The target was the cytotoxic translational repressor of a toxin-antitoxin stability system from Nostocales, possibly one domain of a larger protein. Every structure and binding outcome here was computed, and none has been tested at the bench.

Target sequence: MSYQVQVLSTAVQQIERLNSQVQQQVMKKLEDLASNPIPEGARNLAVGENLYLVVINEYRIVYHIQEQDLLITVTKVAHSQDY

The binder was a minibinder of 70 residues.

Starting design: DNRTYFKRPEDGYKYRVVGNVLWIYPLDENGEVILAILIFPSEKGLKTQEEIEKFLEENIDEILKEILAA

Predicted complex (target, then binder):
């Protein structure tokens, strides 16, 4: 059973500014999250808020998990130096 | 490749494909993106523009109804 992935409009804009190769890496990571929302290396950013961070090379993806709805919401995608 | 595909705002959404992932963008009354919904290729196997547009034709009303419901 996989999670539905949605991306907030601000994070959409952040992804759209990335070059195509990075966008493909981000998409693969999001597909993996849909199947495994808390993979090895995911960081819980806020206790009790279900807010997590995963890393892809120089980029960070911040997302929220709603387990009851099987829903992941991507809130931020940014270069490590801009995080 | 990472071509962007758009529909007219009167259809209530636009879409594009990134790395075989279909991005659906529901639009508000001003034509602004509310959010993106991702459809992954492992679930649907959508490889051509024709397959993507057929999938959207068959499913978009249900998808938008679920996302835009209050």
């Amino acid at each position: 059973m996989s999670y539905q992935v949605q991306v907030l409009s601000t994070a959409v804009q952040q992804i759209e500014r990335l070059n195509s190769q990075v966008q493909q890496q981000v998409m693969k990571k999001l597909e993996d999250l849909a199947s495994n929302p808390i993979p090895e290396g995911a960081r819980n950013l806020a206790v009790g808020e279900n807010l997590y961070l995963v890393v892809i090379n120089e980029y960070r993806i911040v997302y929220h998990i709603q387990e009851q709805d099987l829903l992941i919401t991507v809130t931020k995608v940014a270069h490590s130096q801009d995080y | 490749d990472n071509r962007t595909y758009f529909k007219r705002p009167e259809d209530g959404y636009k879409y594009r494909v990134v790395g075989n992932v279909l991005w659906i963008y529901p639009l508000d009354e001003n034509g602004e993106v509310i959010l993106a919904i991702l459809i992954f290729p492992s679930e649907k196997g959508l490889k051509t523009q024709e397959e993507i547009e057929k999938f959207l034709e068959e499913n978009i009303d249900e998808i938008l109804k679920e996302i835009l419901a209050a």

The starting design laid three of its strands against the target. Its fourth strand ran beside a target strand: the binder's A36 and L38 paired through their backbones with the target's V7 and V5. Further along that strand, F40 sat in a largely greasy pocket formed by the target's V5, L30, E31 and A34. The second and third strands faced the target's helices, where R16 formed a salt bridge with E16, Y25 hydrogen-bonded to E16, V18 rested on Q23, and V21 and W23 met M27. In each trial, mutations were made to the best design so far, called the working design.

Trial 1: A36N

Against the working design, A36N was predicted to lose heavily on binding. A36 sat in the middle of the fourth strand, its backbone paired with the target's V7. With asparagine there, the model could no longer place the binder with confidence, so no new contacts could be read. Asparagine is larger and more polar than alanine, and there was probably little room for it so close to the target. The working design kept A36.

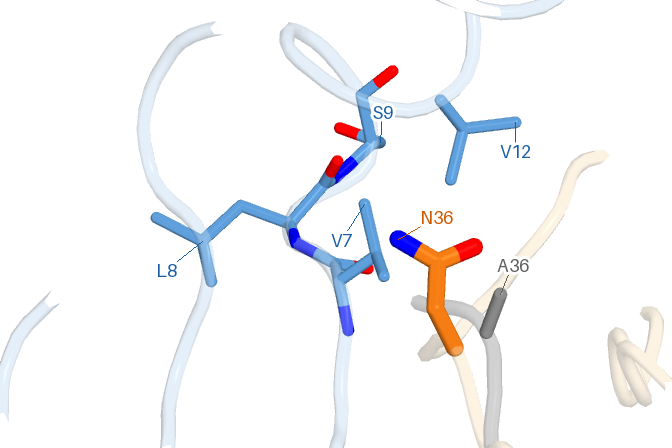
Close-up of A36N, laid onto the earlier design's pose, with the old side chain in gray, the new one in orange and the target's V7, L8, S9 and V12 in blue. Only one of the repeated predictions is pictured each time, with dashes for its possible hydrogen bonds; a bond that most other predictions lack is treated as absent in the text.

Trial 2: V18I and A70Q

In the variant with V18I and A70Q, the binder's predicted hold on the target was stronger. On the second strand, residue 18 rested on the target's Q23 both before and after. At the chain's end, A70 had touched nothing steadily, while Q70 made light contact with the target's Q6. Isoleucine offers slightly more greasy surface than valine, which may have helped, but the two changes were not separated. Some contacts were lost elsewhere, including R16's packing against E16. Both mutations were carried forward.

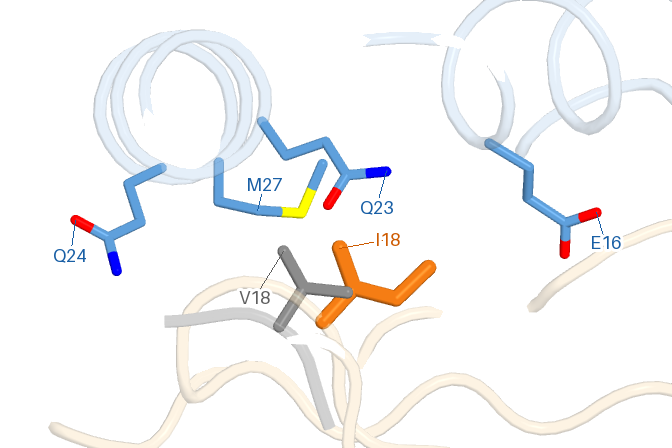
Close-up of V18I with the target's E16, Q23, Q24 and M27.

Trial 3: Y25F and L38Y

The variant with Y25F and L38Y looked like a much worse binder than the working design, by prediction. On the third strand, Y25 had lain against the target's V12 and hydrogen-bonded to E16. On the fourth, L38 had covered V5, V7 and M27 while its backbone paired with V5. The variant had no reliable modeled pose. Phenylalanine lacks the hydroxyl that tyrosine can use for a hydrogen bond, and tyrosine brings bulk and polarity to a greasy spot; either could have done the harm. Neither mutation was kept.

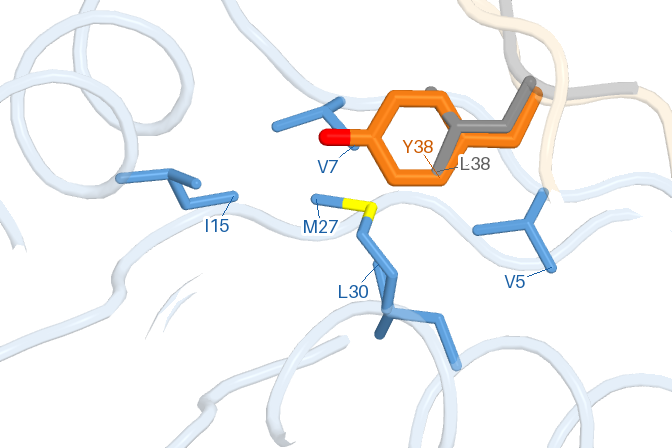
Close-up of L38Y with the target's V5, V7, I15, M27 and L30.

Trial 4: D11Q and I67A

With D11Q and I67A made, the interaction with the target was predicted to be strengthened. Residue 11, in a loop, had no steady contact with the target before or after. Residue 67, on the binder's helix, only grazed the target's Q6 in both versions. The contacts therefore do not explain the gain, nor show which mutation mattered. Both joined the working design.

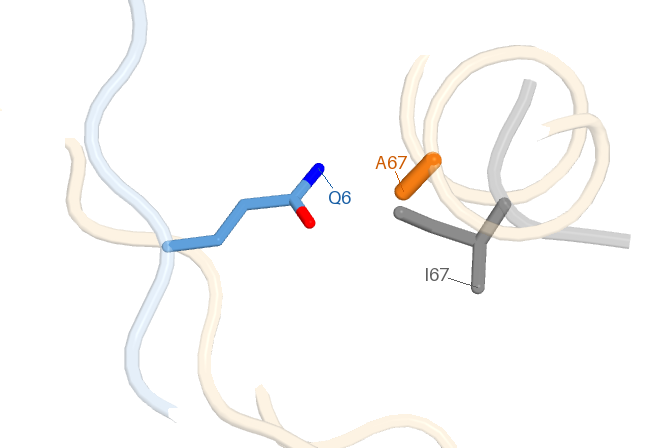
Close-up of I67A with the target's Q6.

Trial 5: V21I and L38Y

V21I and L38Y together were predicted to weaken binding to the target severely. V21, on the third strand, had rested on the target's M27, and L38 had again covered V5, V7 and M27. The model found no dependable pose for the pair. L38Y was also present in trial 3, so it is a natural suspect: a bulkier side chain with a polar hydroxyl may suit this greasy patch poorly. It was never tried alone, however, and V21I may have contributed. The working design stayed as it was.

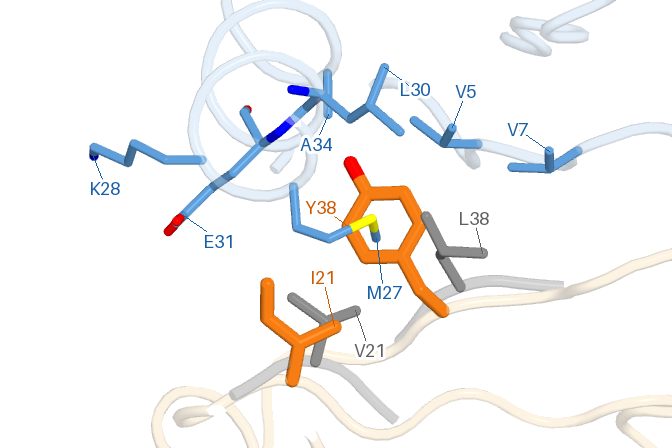
Close-up of L38Y and V21I with the target's V5, V7, M27, K28, L30, E31 and A34.

Trial 6: P26L, L35M, I37V and P41L

P26L, L35M, I37V and P41L were, as a set, predicted to be affinity-enhancing. The clearest local change was on the fourth strand, where L35 had made only light contact with the target and M35 settled firmly against Q6. Methionine's long, flexible side chain may have made that easier. I37V kept the same light contacts with Q4, V5 and Q6, while residues 26 and 41 touched nothing steadily in either version. Elsewhere, N20 gained a hydrogen bond to E31 and V33 came to rest on V12, though W23 lost its contact with V12 and L38 its contact with M27. No single mutation can take the credit. All four were carried forward.

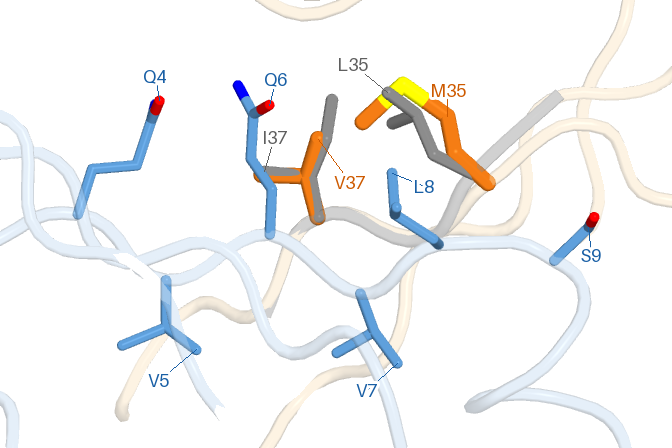
Close-up of L35M and I37V with the target's Q4, V5, Q6, V7, L8 and S9.

Trial 7: Y5H and A36F

Against the working design, the combination of Y5H and A36F was predicted to lose heavily on binding. Y5, in a loop near the binder's start, had hydrogen-bonded to the target's E16, and A36 still held its backbone pairing with V7. The modeled pose was too uncertain to show what replaced them. Phenylalanine is far larger than alanine, so crowding at residue 36 is a plausible cause, but Y5H could have shared in the loss. Neither was kept.

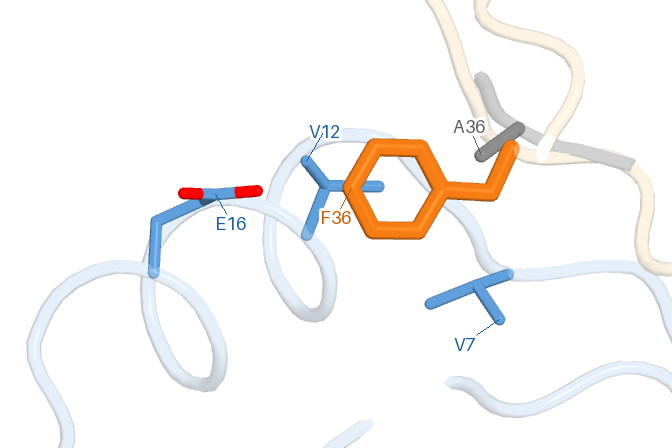
Close-up of A36F with the target's V7, V12 and E16.

Trial 8: F40H and Q70N

In the variant with F40H and Q70N, the binder's predicted hold on the target was much weaker. F40 had filled the pocket formed by V5, L30, E31 and A34; H40 kept only E31. Residue 70 rested on the target's L71 before and after. Histidine is smaller and more polar than phenylalanine, which probably made it a poorer filler for this pocket. Both mutations were dropped.

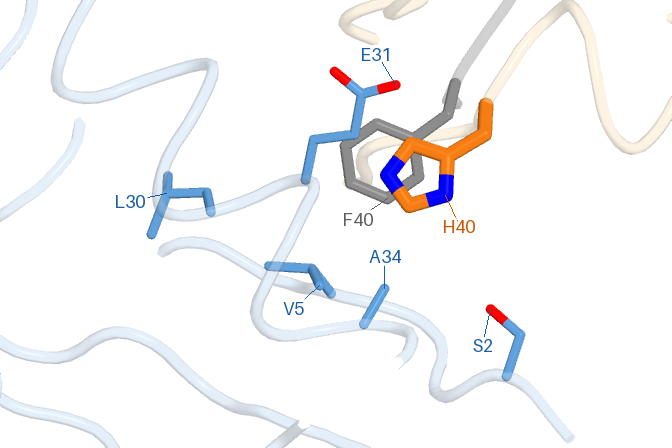
Close-up of F40H with the target's S2, V5, L30, E31 and A34.

Trial 9: S42K

The S42K variant looked like neither a better nor a worse binder than the working design, by prediction. S42, in the loop after the fourth strand, had only brushed the target's E31, and K42 made no steady contact at all. Lysine's positive charge might have been expected to draw it to E31, but the model showed no such link. V33 also lost its contact with V12, without a visible cost. The working design kept S42.

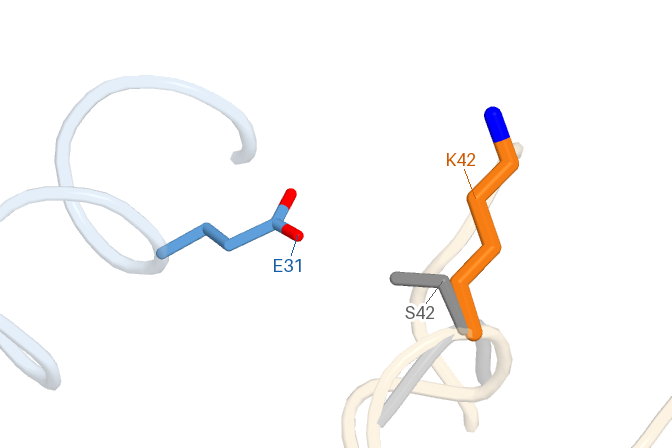
Close-up of S42K with the target's E31.

Trial 10: A36Y and A67N

With A36Y and A67N made, the interaction with the target was predicted to be badly undermined. A36 had been paired with V7 through its backbone, and A67 had only grazed Q6. The variant could not be placed confidently. Tyrosine, like the asparagine and phenylalanine tried earlier, is larger than alanine, and lack of room at residue 36 remains the likeliest reading. The working design was unchanged.

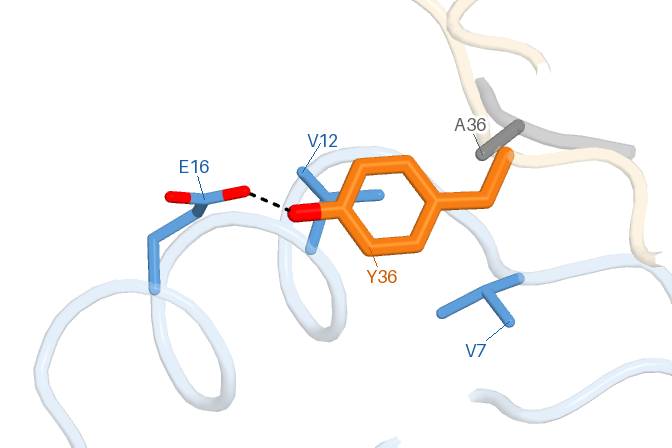
Close-up of A36Y with the target's V7, V12 and E16.

Trial 11: I18V and A36E

I18V and A36E together were predicted to weaken binding to the target greatly. I18 had rested on the target's M27, and valine would offer it less surface. A36E put a longer, negatively charged side chain beside V7. No trustworthy pose emerged, so the contacts cannot divide the blame, though size again counts against the change at residue 36. Neither mutation was kept.

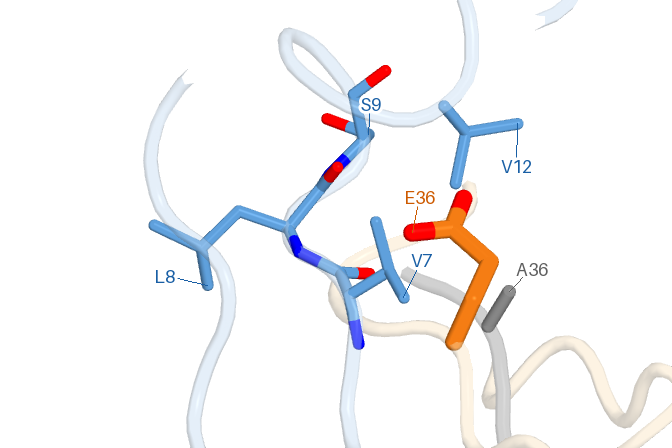
Close-up of A36E with the target's V7, L8, S9 and V12.

Trial 12: W23M

W23M was predicted to be affinity-enhancing. On the third strand, W23 had lain against the target's V7, I15 and M27; M23 met V12 and M27 instead. Around it, Y5 and Y25 came to rest on E16 and I18 reached Q24, although I34 lost a backbone pairing with S9. Methionine is slimmer and more flexible than tryptophan, which may have let its neighbors settle closer. As the only change made, W23M accounts for the gain, and it was carried forward.

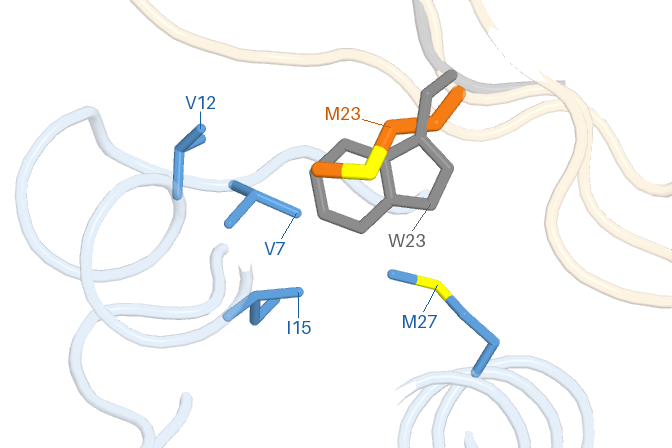
Close-up of W23M with the target's V7, V12, I15 and M27.

Trial 13: I39V and F55Y

Against the working design, I39V with F55Y was predicted to tie on binding. Residue 39, on the fourth strand, and residue 55, on the helix, had no steady contact with the target in either version. Both swaps were also mild, so a tie is unsurprising. Neither was adopted.

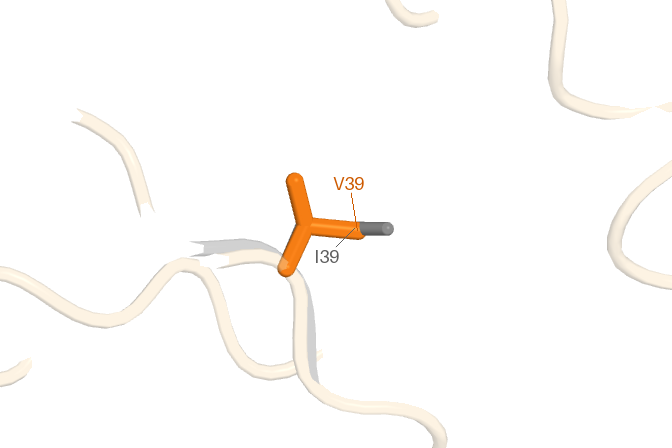
Close-up of I39V, with no target residue near enough to be drawn.

Trial 14: V33Y and F40W

In the variant with V33Y and F40W, the binder's predicted hold on the target was unchanged. In the loop before the fourth strand, Y33 kept V33's contact with V12 and added packing and a hydrogen bond to E16. W40 touched the same four residues as F40, suggesting that another large aromatic ring can fill that pocket. M23 lost its contact with V12, which may have offset the gains. The working design kept V33 and F40.

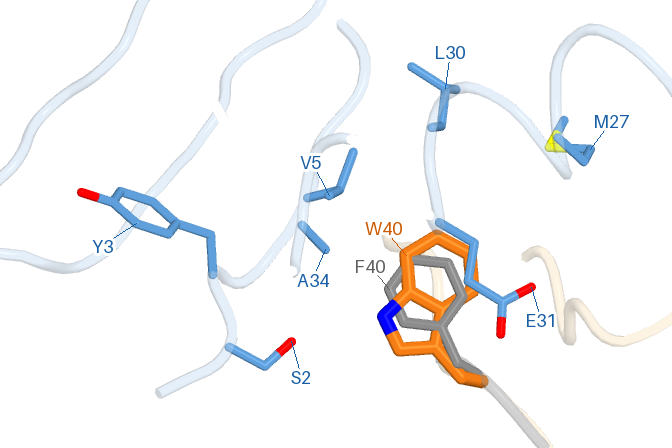
Close-up of F40W with the target's S2, Y3, V5, M27, L30, E31 and A34.

Trial 15: V33I

The V33I variant looked like neither a better nor a worse binder than the working design, by prediction. Valine and isoleucine both rested on the target's V12, and the slightly larger side chain reached nothing new. V33 stayed.

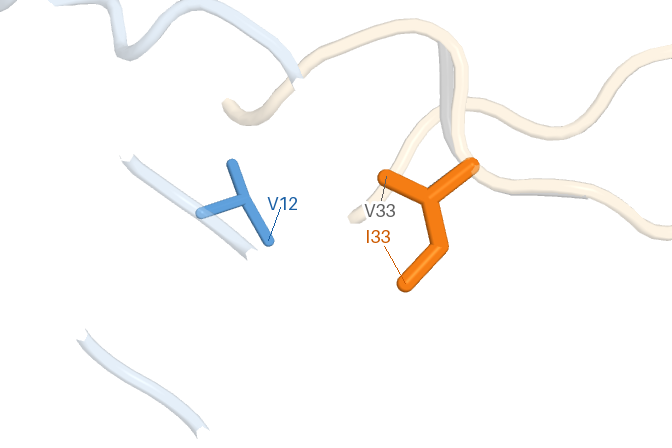
Close-up of V33I with the target's V12.

Trial 16: R3L, A36V, F40T and Q70M

With R3L, A36V, F40T and Q70M made, the interaction with the target was predicted to be severely undermined. R3, in a loop, had hydrogen-bonded to the backbone of the target's E16 and L18; leucine cannot do this with its side chain, and L3 made no steady contact. T40 kept only E31 of F40's four partners. V36 retained the pairing with V7 and also touched V12, while M70 kept L71 but lost Q6. Y5 and R16 also lost their links to E16. The damage was spread too widely to pin on one mutation, and none was kept.

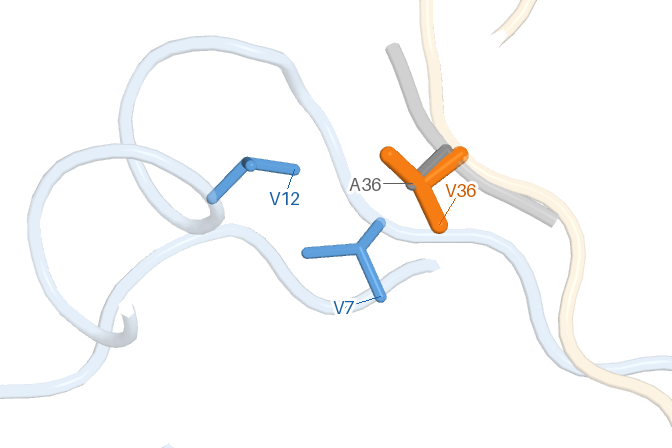
Close-up of A36V with the target's V7 and V12.

The best design overall was therefore the working design from trial 12, predicted to bind far better than the starting design.

Final design: DNRTYFKRPEQGYKYRVIGNVLMIYLLDENGEVIMAVLIFLSEKGLKTQEEIEKFLEENIDEILKEALAQ

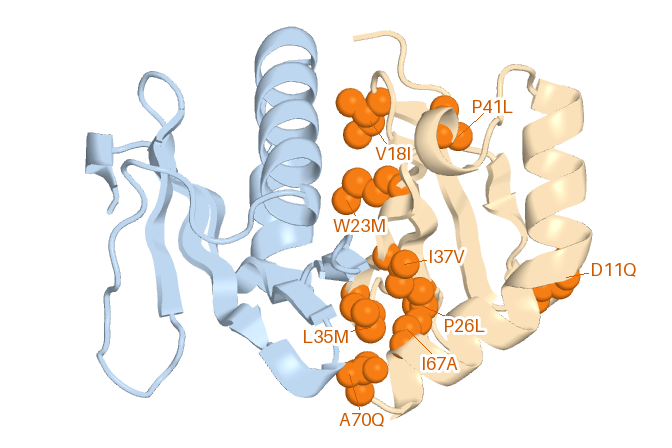
The whole final complex, with the target in pale blue, the binder in pale orange and the side chains that differ from the start as orange spheres.

What this target wants from a binder

The predictions favor a binder strand paired with the target's own strand at V5 and V7. Residue 36 should stay alanine: asparagine alone was heavily penalized, and phenylalanine, tyrosine, glutamate and valine all appeared in variants that fell far behind, though each had company. At residue 38, leucine suits the greasy patch of V5, V7, M27 and L30. Tyrosine is best avoided there, with the caution that it was only tried alongside other mutations.

Residue 40 calls for a large aromatic side chain to fill the pocket of V5, L30, E31 and A34. Phenylalanine served well and tryptophan appeared tolerable, while histidine and threonine lost most of the pocket in variants that fared badly.

Facing the target's helices, methionine at 23 was the clearest single improvement, meeting V12 and M27. Isoleucine at 18 and valine at 21 complete the greasy surface around M27, though neither choice was tested alone.

The target's E16 invites polar and positively charged partners. In the final model, R16, Y5 and Y25 all reached its side chain, while R3 held its backbone. Keeping this cluster seems prudent, since variants that altered Y5, Y25 or R3 did poorly, always with other mutations present. Residues 33 and 42 were more forgiving: changes there neither helped nor hurt by prediction, so they offer room to vary but little evident gain.